Reading a Minibinder's Interface with Protein C10

Our starting design is a 66-residue minibinder with three helices, set against Protein C10 from Diptera, or possibly one domain of it.

Target sequence: MVCYFSPAIDSAIVVIASSSRIPVCSLPRPLDAVTMSYLSNFNNENAKQILMDIIRCVNQPDNSKKLSEAKASAGKEMMLMMQHVFPLVMQLQLEVIKSHGFPGNREGLVQFSQLIREMERDDMEIARLRSQIRAIYLPPIAINTTNDILI

Starting binder: PSAETAERVRDIAGDIVFDLQLVDIKSPRIRRNARRILRMALRLVPDHPELRRNIRSILRAIDANA

Backbone model:
């Protein structure tokens, strides 16, 4: 169980965090020997470098243009963004993690993502970088609608 | 709930969709767990209508792929 000590973010967040520790999908098999050797030496600095490389890749002009066009098509709908924006981000992540020794495929991206989720629980810089990447393919959070402000 | 809480809920929902799109798992147990987490997430953000609508869209997509 992951416990968050935060009075403003109460016990309900702890319950969700505890539930999300049970992976929606588990890794069903051991990684190959080359990947296992790399992962046994994988540390927070390696993770930060990869995350920064992903952000740098996303910000390259050609990639940024493609992402902006996909975002315009998807609007602010999470499922549409996951259908139209996320595949572009996924491809860029695959290219970056491949250059760092992960398999350049869906299984490799799942492995990388699960490692990062474990690390971001205890490393605020990793959490910040991961949040920046999520913000590329997820809709922003509005300050609860204007109606709540008027009430 | 705070904007920070809503952002964490969005990230959890996004991670669920991320996992479901990357791992072609048809397991009823995994689908039940994803639905349970998303329903709990809805209770945490009663005053974020756009986020709630997005979470409900994910729930519909999970049911459609059963």
């Amino acid at each position: 169980m992951v416990c968050y000590f935060s009075p403003a973010i109460d016990s309900a967040i702890v319950v969700i965090a505890s539930s999300s520790r049970i992976p929606v999908c588990s890794l069903p098999r051991p990684l190959d020997a080359v990947t296992m050797s790399y992962l046994s030496n994988f540390n927070n600095e390696n993770a930060k470098q990869i995350l920064m490389d992903i952000i740098r890749c996303v910000n390259q002009p050609d990639n940024s243009k493609k992402l902006s066009e996909a975002k315009a098509s998807a609007g602010k709908e999470m499922m549409l963004m996951m259908q139209h924006v996320f595949p572009l981000v996924m491809q860029l992540q695959l290219e970056v993690i491949k250059s760092h020794g992960f398999p350049g495929n869906r299984e490799g991206l799942v492995q990388f993502s699960q490692l990062i989720r474990e690390m971001e629980r205890d490393d605020m810089e990793i959490a910040r970088l991961r949040s920046q990447i999520r913000a590329i393919y997820l809709p922003p959070i509005a300050i609860n609608t204007t109606n709540d402000i008027l009430i | 709930p705070s904007a920070e809480t809503a952002e964490r809920v969005r990230d959890i929902a996004g991670d669920i969709v991320f996992d479901l799109q990357l791992v072609d798992i048809k397991s009823p147990r995994i689908r039940r767990n994803a639905r349970r987490i998303l329903r709990m997430a809805l209770r945490l953000v009663p005053d974020h209508p756009e986020l709630r609508r997005n979470i409900r869209s994910i729930l519909r997509a999970i049911d459609a792929n059963a």

The structures and outcomes that follow are all computed, so treat them as plausible predictions that no measurement has verified.

Helix 1 supplies most of the interface. Its Val17, Phe18 and Leu22 lie on a greasy target surface that includes Met82, Phe86, Met90 and Leu109, while its Asp11, Asp15 and Asp19 pair with target arginines. Helix 2 leans on the target near Ile16, and helix 3 covers target Met78. Each variant is built from the best design so far, the template, and judged against it.

1. Problem: Give me a call on D11N with Q21K: keep, cut, or indifferent? Solution: Keep; predicted binding improves, and this becomes the template. In helix 1, Asn11 still rests on target Arg134 but gives up the salt bridge. Binder Lys21 stays on target Met82, without the earlier backbone hydrogen bond to Arg106. Binder Glu7 gains a hydrogen bond to target Ser131, though the contacts do not clearly explain the improvement.

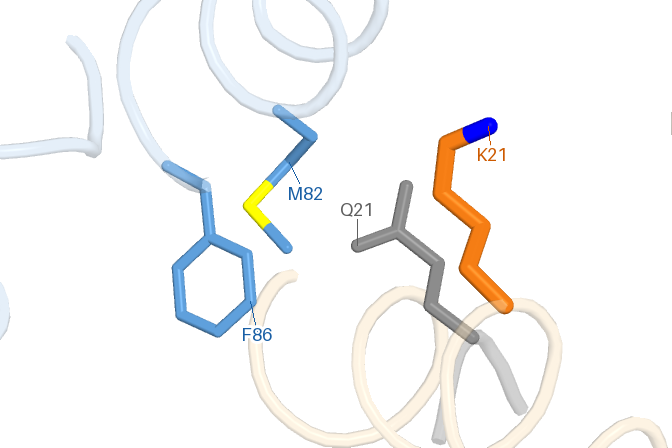
Q21K beside target Met82 and Phe86, with the old side chain gray, the new one orange and target residues blue. Here and below, any dashes link polar atoms that lie close in one sampled model; the text counts only contacts that most of the models share.

2. Problem: With A6Q, D15P and I37S, would the binder be expected to hold the target more firmly? Solution: No, far less firmly in the prediction. Binder Asp15 forms salt bridges with target Arg117 and Arg134 in the template, whereas the variant cannot be placed reliably. Proline removes that charge and tends to break a helix, making it the likeliest culprit of the three.

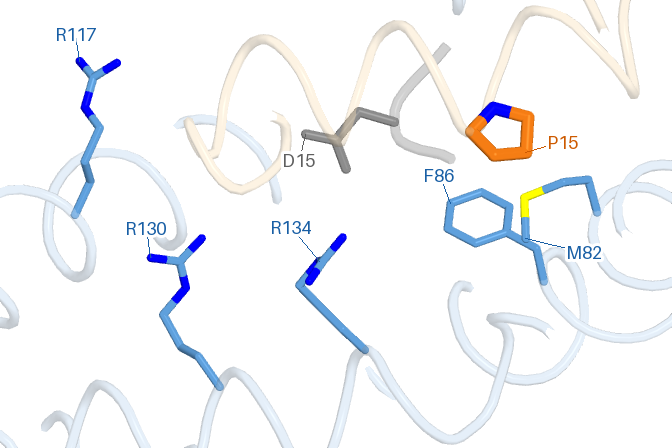
D15P with target Met82, Phe86, Arg117, Arg130 and Arg134.

3. Problem: Is predicted binding lost with A6V and N54F? Solution: Yes, it declines. Binder position 6 touches target Ile141 either way. On helix 3, Phe54 spreads across target Met78, Met79 and Met82, but cannot make asparagine's hydrogen bond to the Met78 backbone. The binder shifts and sheds other contacts, suggesting that a greasy ring can suit its neighbors yet disturb the overall fit.

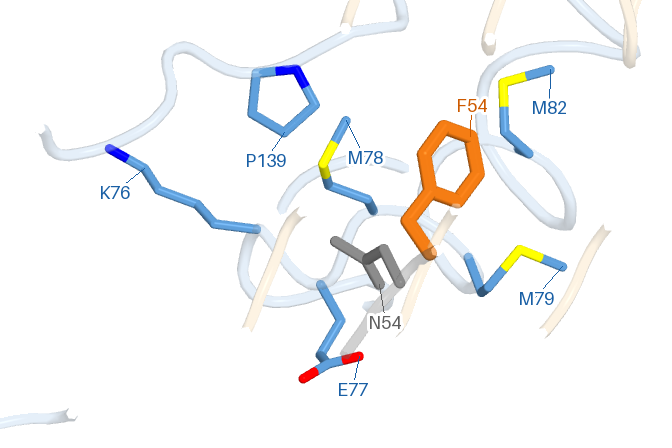
N54F among target Lys76, Glu77, Met78, Met79, Met82 and Pro139.

4. Problem: Does the A6S, N33Q variant lose predicted affinity? Solution: Yes, computed affinity falls. Binder Ala6 sits against target Ile141, which the more polar serine only grazes as the binder shifts. Position 33 in helix 2 has no lasting target contact in either form. Poorer hydrophobic packing may be responsible, but neither change is tested alone.

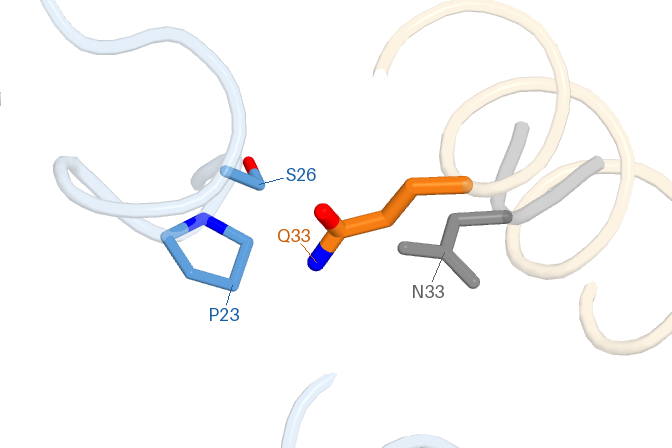
N33Q with target Pro23 and Ser26.

5. Problem: What happens to binding when the binder carries K21S and N33I? Solution: It is predicted to deteriorate. Binder Ser21 trades lysine's contact with target Met82 for Phe86 and recovers the backbone hydrogen bond to Arg106, while binder Ile33 merely brushes target Ile9. The accompanying shift may be the cost: binder Val17 leaves target Met82, and binder Asn54 loses its hydrogen bond.

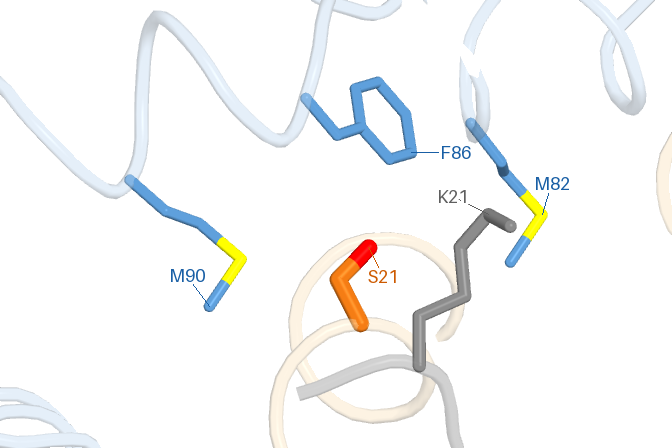
K21S near target Met82, Phe86 and Met90.

6. Problem: Your call on N11T with N54E: keep, cut, or indifferent? Solution: Cut; predicted binding worsens greatly. In the template, binder Asn11 lies on target Arg134, and binder Asn54 hydrogen-bonds to the backbone of target Met78. Glutamate cannot donate such a bond and brings charge to a greasy patch. That is only a possible cause, since no trustworthy arrangement emerges for this variant.

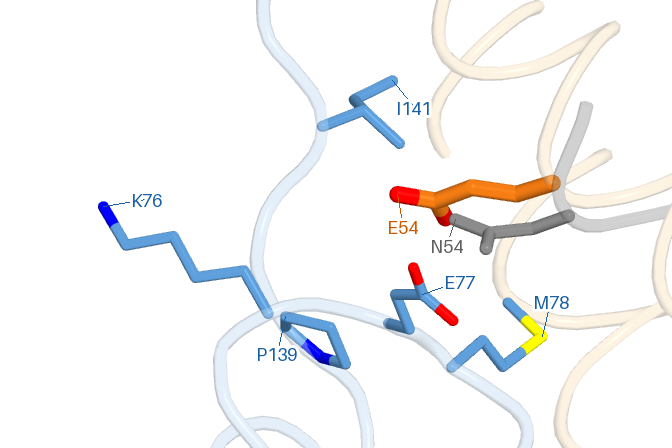
N54E with target Lys76, Glu77, Met78, Pro139 and Ile141.

7. Problem: Given L22V and S27K, would the modelled binder hold on more firmly? Solution: Yes, more firmly by prediction, and both changes join the template. Binder Val22 keeps leucine's contacts with target Arg106 and Leu109, and exchanges Val110 for Phe86 and Met90. Lys27, in a binder loop, makes no stable contact. The binder resettles, with its Gly14 and Val17 engaging target Tyr137 and its Asn11 bonding to target Ser131. The shorter side chain may permit this seating.

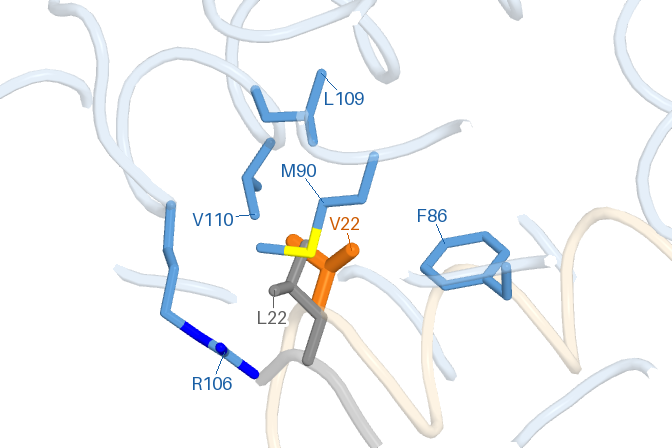
L22V amid target Phe86, Met90, Arg106, Leu109 and Val110.

8. Problem: Is modelled binding lost with A3P and A61Y? Solution: No, a gain is predicted, and both are carried forward. On helix 3, Ala61 reaches only target Met79, whereas tyrosine also covers Met82; aromatic rings generally pack well against methionine. Binder Pro3 meets target Asn144 from the start of helix 1, where proline is easily accommodated. Either change could contribute.

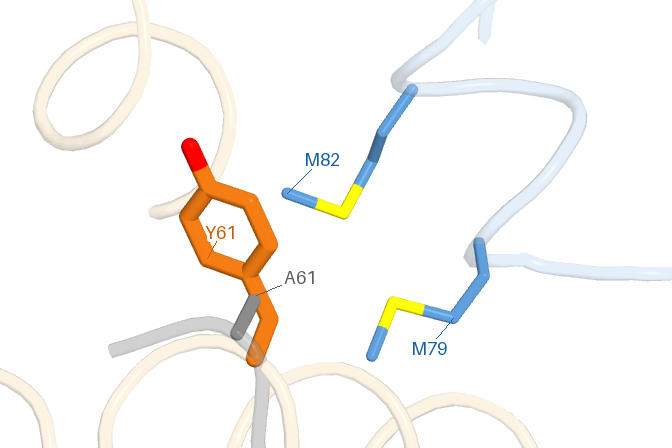
A61Y beside target Met79 and Met82.

9. Problem: Does the V23N, L44Y variant lose computed affinity? Solution: No, predicted affinity is about preserved, and the template stays. Binder position 23 moves from target Cys25 to Ile22. On helix 2, Tyr44 exchanges target Ile13 for Ile9 and Ala12, adding a hydrogen bond to the Ala8 backbone. These trades appear to balance.

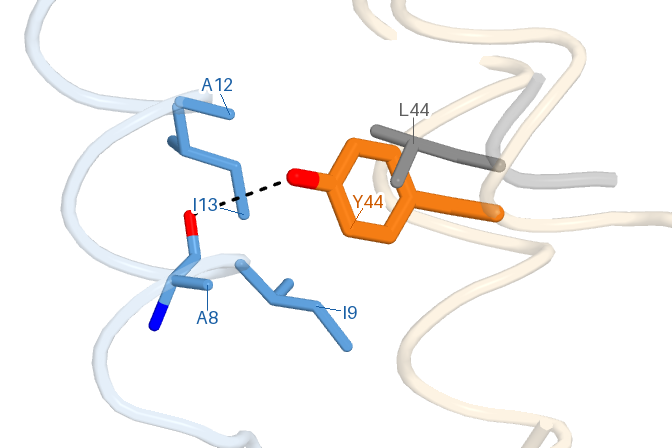
L44Y with target Ala8, Ile9, Ala12 and Ile13.

10. Problem: What becomes of binding with V22T, I37Y and R53E? Solution: It is expected to stay roughly level, so we retain the template. Binder Thr22, shaped like valine but polar, only skims the hydrophobic patch. Binder position 37 loses target Ser20, and position 53 its faint touch on target Lys76. Helix 3 gains contacts with target Met78 and Met79 as the binder shifts, which may compensate.

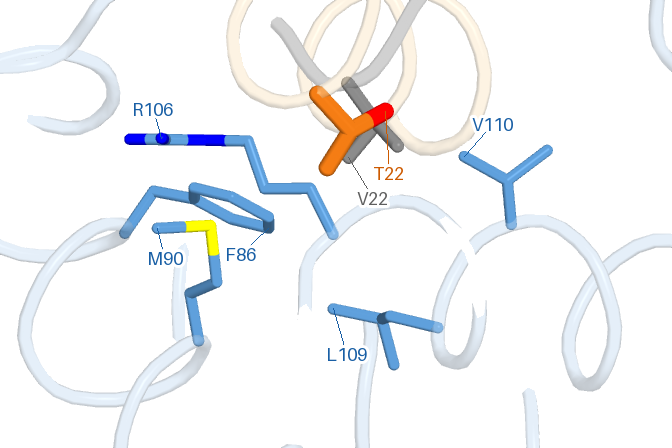
V22T among target Phe86, Met90, Arg106, Leu109 and Val110.

11. Problem: Make a call on E7Q, I37A and M40R: keep, cut, or indifferent? Solution: Keep; computed binding improves, giving a new template. Helix 2 actually loses packing, as positions 37 and 40 release target Ser20 and Ile16. Binder Gln7 only brushes target Ser131, Ile143 and Ile151. A shift brings binder Glu50 into a salt bridge with target Lys76, so the benefit may be indirect; the changed residues' own contacts do not explain it.

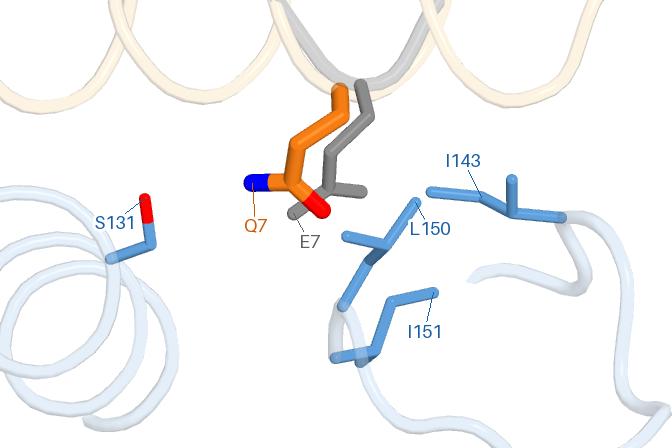
E7Q near target Ser131, Ile143, Leu150 and Ile151.

12. Problem: Would K21Y and E50Q give a firmer predicted hold? Solution: No, the computed hold is far weaker. Binder Lys21 lies along target Met82 and Phe86 and makes hydrogen bonds with Met82 and Arg106. Tyrosine packs against target Phe86, Met90 and Leu109 but makes neither bond. Binder Gln50 keeps target Ile141 while losing the Lys76 salt bridge. The new packing apparently cannot repay these polar losses.

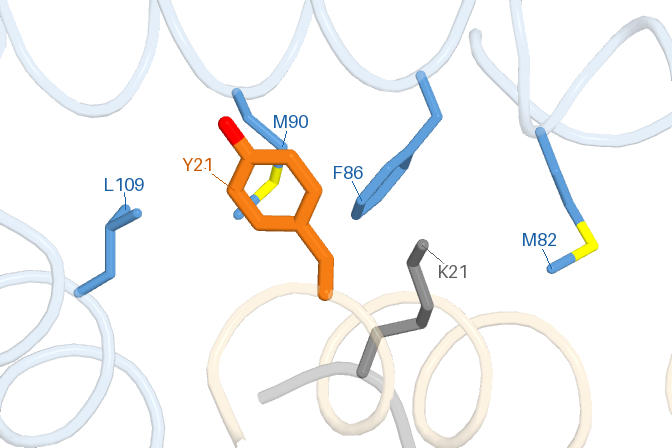
K21Y with target Met82, Phe86, Met90 and Leu109.

13. Problem: Is predicted binding lost with F18M, E50P and N54E? Solution: Yes, it declines steeply. At binder position 18, flexible methionine replaces a rigid ring, keeping target Leu109 but swapping Ser113 for Phe86. Binder Pro50 cannot pair with target Lys76, and binder Glu54 puts charge against target Met78 and Ile141. The binder shifts, and any of the three could be responsible.

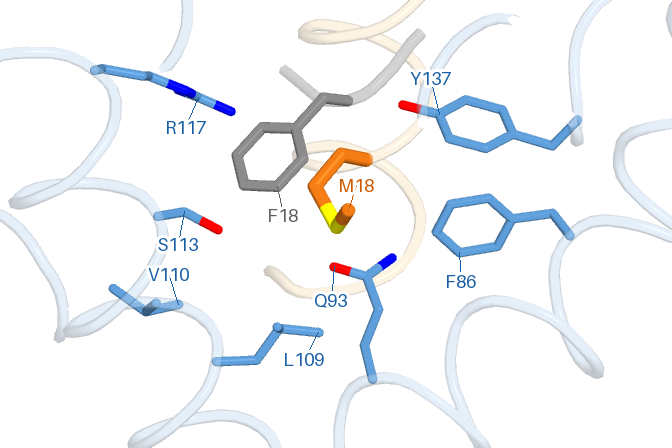
F18M amid target Phe86, Gln93, Leu109, Val110, Ser113, Arg117 and Tyr137.

14. Problem: Does the N11W, V17F variant lose modelled affinity? Solution: Yes, a loss is predicted. Both larger helix 1 residues reach target Leu138, and binder Phe17 adds target Met78. However, position 11 loses its hydrogen bond to target Arg134, and the binder backbone loses those to target Tyr137 and Arg117. The added bulk probably displaces a closely seated helix.

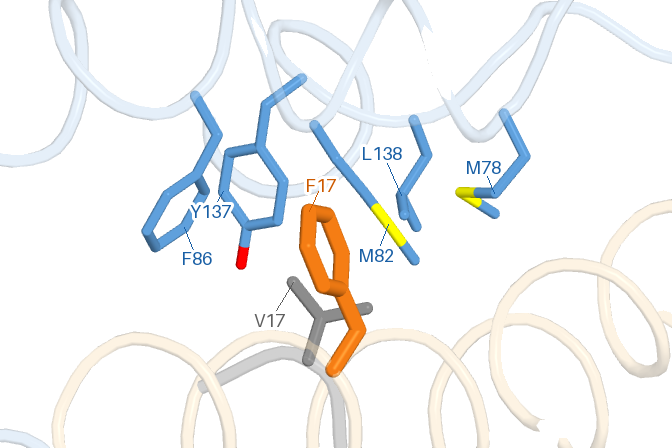
V17F, with the old binder laid onto the new pose, near target Met78, Met82, Phe86, Tyr137 and Leu138.

15. Problem: What happens to binding with P3H, V22I and R53H? Solution: It stays about level in the prediction, and the template stands. Binder Ile22 covers target Phe86, Met90 and Leu109 just as valine does, as one might expect of similar side chains. Binder His3 settles on target Ile143 and binder His53 hydrogen-bonds to target Glu77, without evident net benefit.

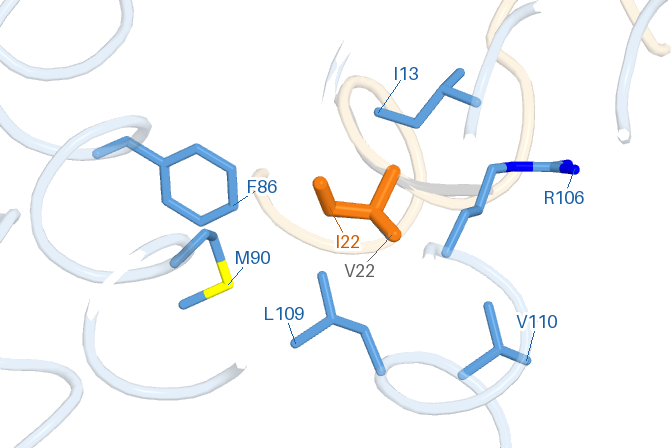
V22I, with the old binder overlaid on the new pose, among target Ile13, Phe86, Met90, Arg106, Leu109 and Val110.

16. Problem: Keep, cut, or indifferent for P3E, L20R and N54E? Solution: Cut; predicted binding is much worse. Binder Arg20 finds target Ser20, where leucine had no regular partner, but the binder now sits in a different arrangement. Its Glu3 makes no lasting contact, and its Glu54 keeps target Met78 while losing Pro139. Suspicion again falls on position 54, though it does not change alone.

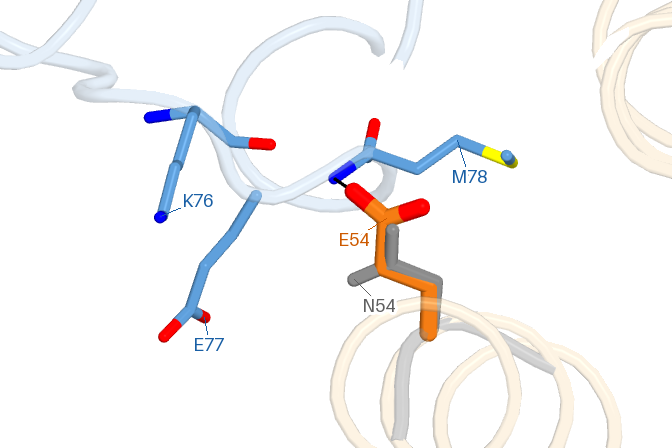
N54E, with the old binder laid onto the new pose, beside target Lys76, Glu77 and Met78.

17. Problem: With A6V and Q7R, would the modelled grip be firmer? Solution: No, it is predicted to be about as firm as before, so the template remains. Binder Val6 loses alanine's contact with target Ile143, and binder Arg7, like glutamine, only grazes target Ser131. In this seating, these early helix 1 positions seem to bear little load.

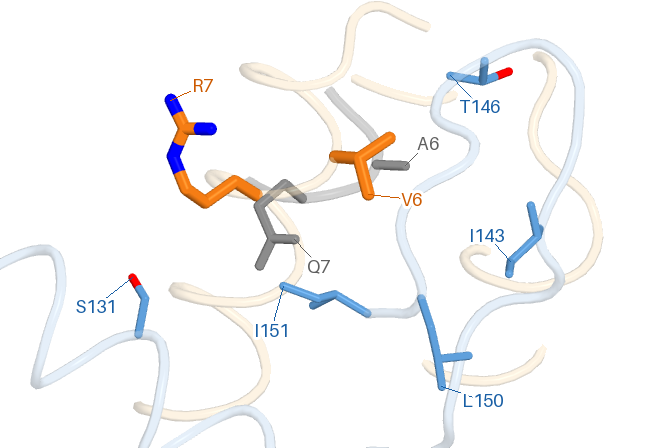
Q7R and A6V with target Ser131, Ile143, Thr146, Leu150 and Ile151.

18. Problem: Is computed binding lost with V17L and N54H? Solution: Yes, a large decline is predicted. Binder Leu17 keeps target Met82 and gains Met78, but leaves Phe86 and Tyr137. Binder His54 adds target Ile141, yet the shifted binder loses its Lys21 hydrogen bond to target Met82 and its Glu50 salt bridge. Both replacements may be too large for the template's fit.

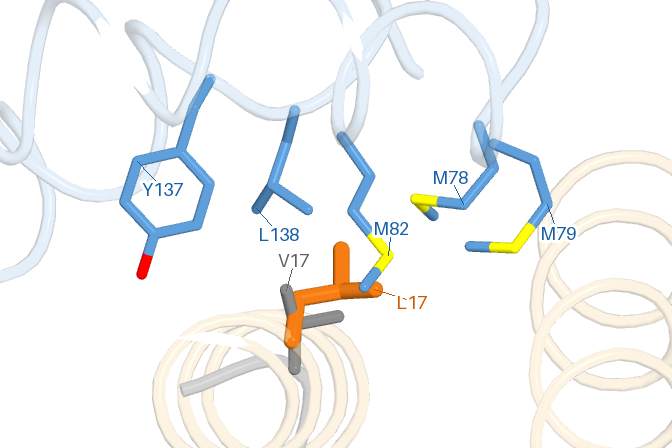
V17L, with the old binder overlaid on the new pose, near target Met78, Met79, Met82, Tyr137 and Leu138.

The best design overall is variant 11, carrying A3P, E7Q, D11N, Q21K, L22V, S27K, I37A, M40R and A61Y. It is predicted to bind far better than the start, with a confidently modelled interface.

Final binder: PSPETAQRVRNIAGDIVFDLKVVDIKKPRIRRNARRALRRALRLVPDHPELRRNIRSILRYIDANA

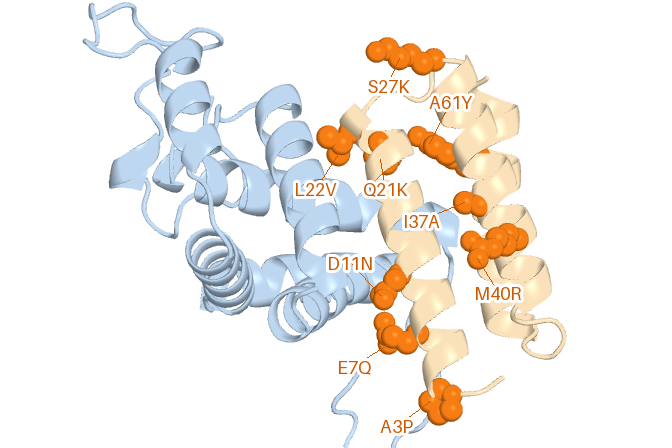
The final complex, with the target pale blue, the binder pale orange and side chains that differ from the start as orange spheres.

What, then, does this target want? The predictions favor a closely seated helix 1 with a polar section and a greasy one. In the first, binder Asp15 pairs with target Arg117, Arg130 and Arg134, binder Asp19 shares target Arg117, and neutral Asn11 bonds to target Ser131 and Arg134. In the second, binder Val17, Phe18 and Val22 cover the surface around target Phe86 and Leu109, with isoleucine apparently acceptable at 22. Binder Gly14 lies close to target Tyr137, and binder Lys21 offers both packing and hydrogen bonds.

On helix 3, the predictions favor acidic Glu50 opposite target Lys76, compact, neutral Asn54 on target Met78, and aromatic Tyr61 over target Met79 and Met82. Helix 2 contacts seem more dispensable. Because changes always come in groups, the cautions are inferences: avoid proline in the middle of helix 1, extra bulk at binder position 17, and replacing Lys21 with serine or tyrosine. Above all, preserve binder Asn54, since every variant that replaces it has weaker predicted binding.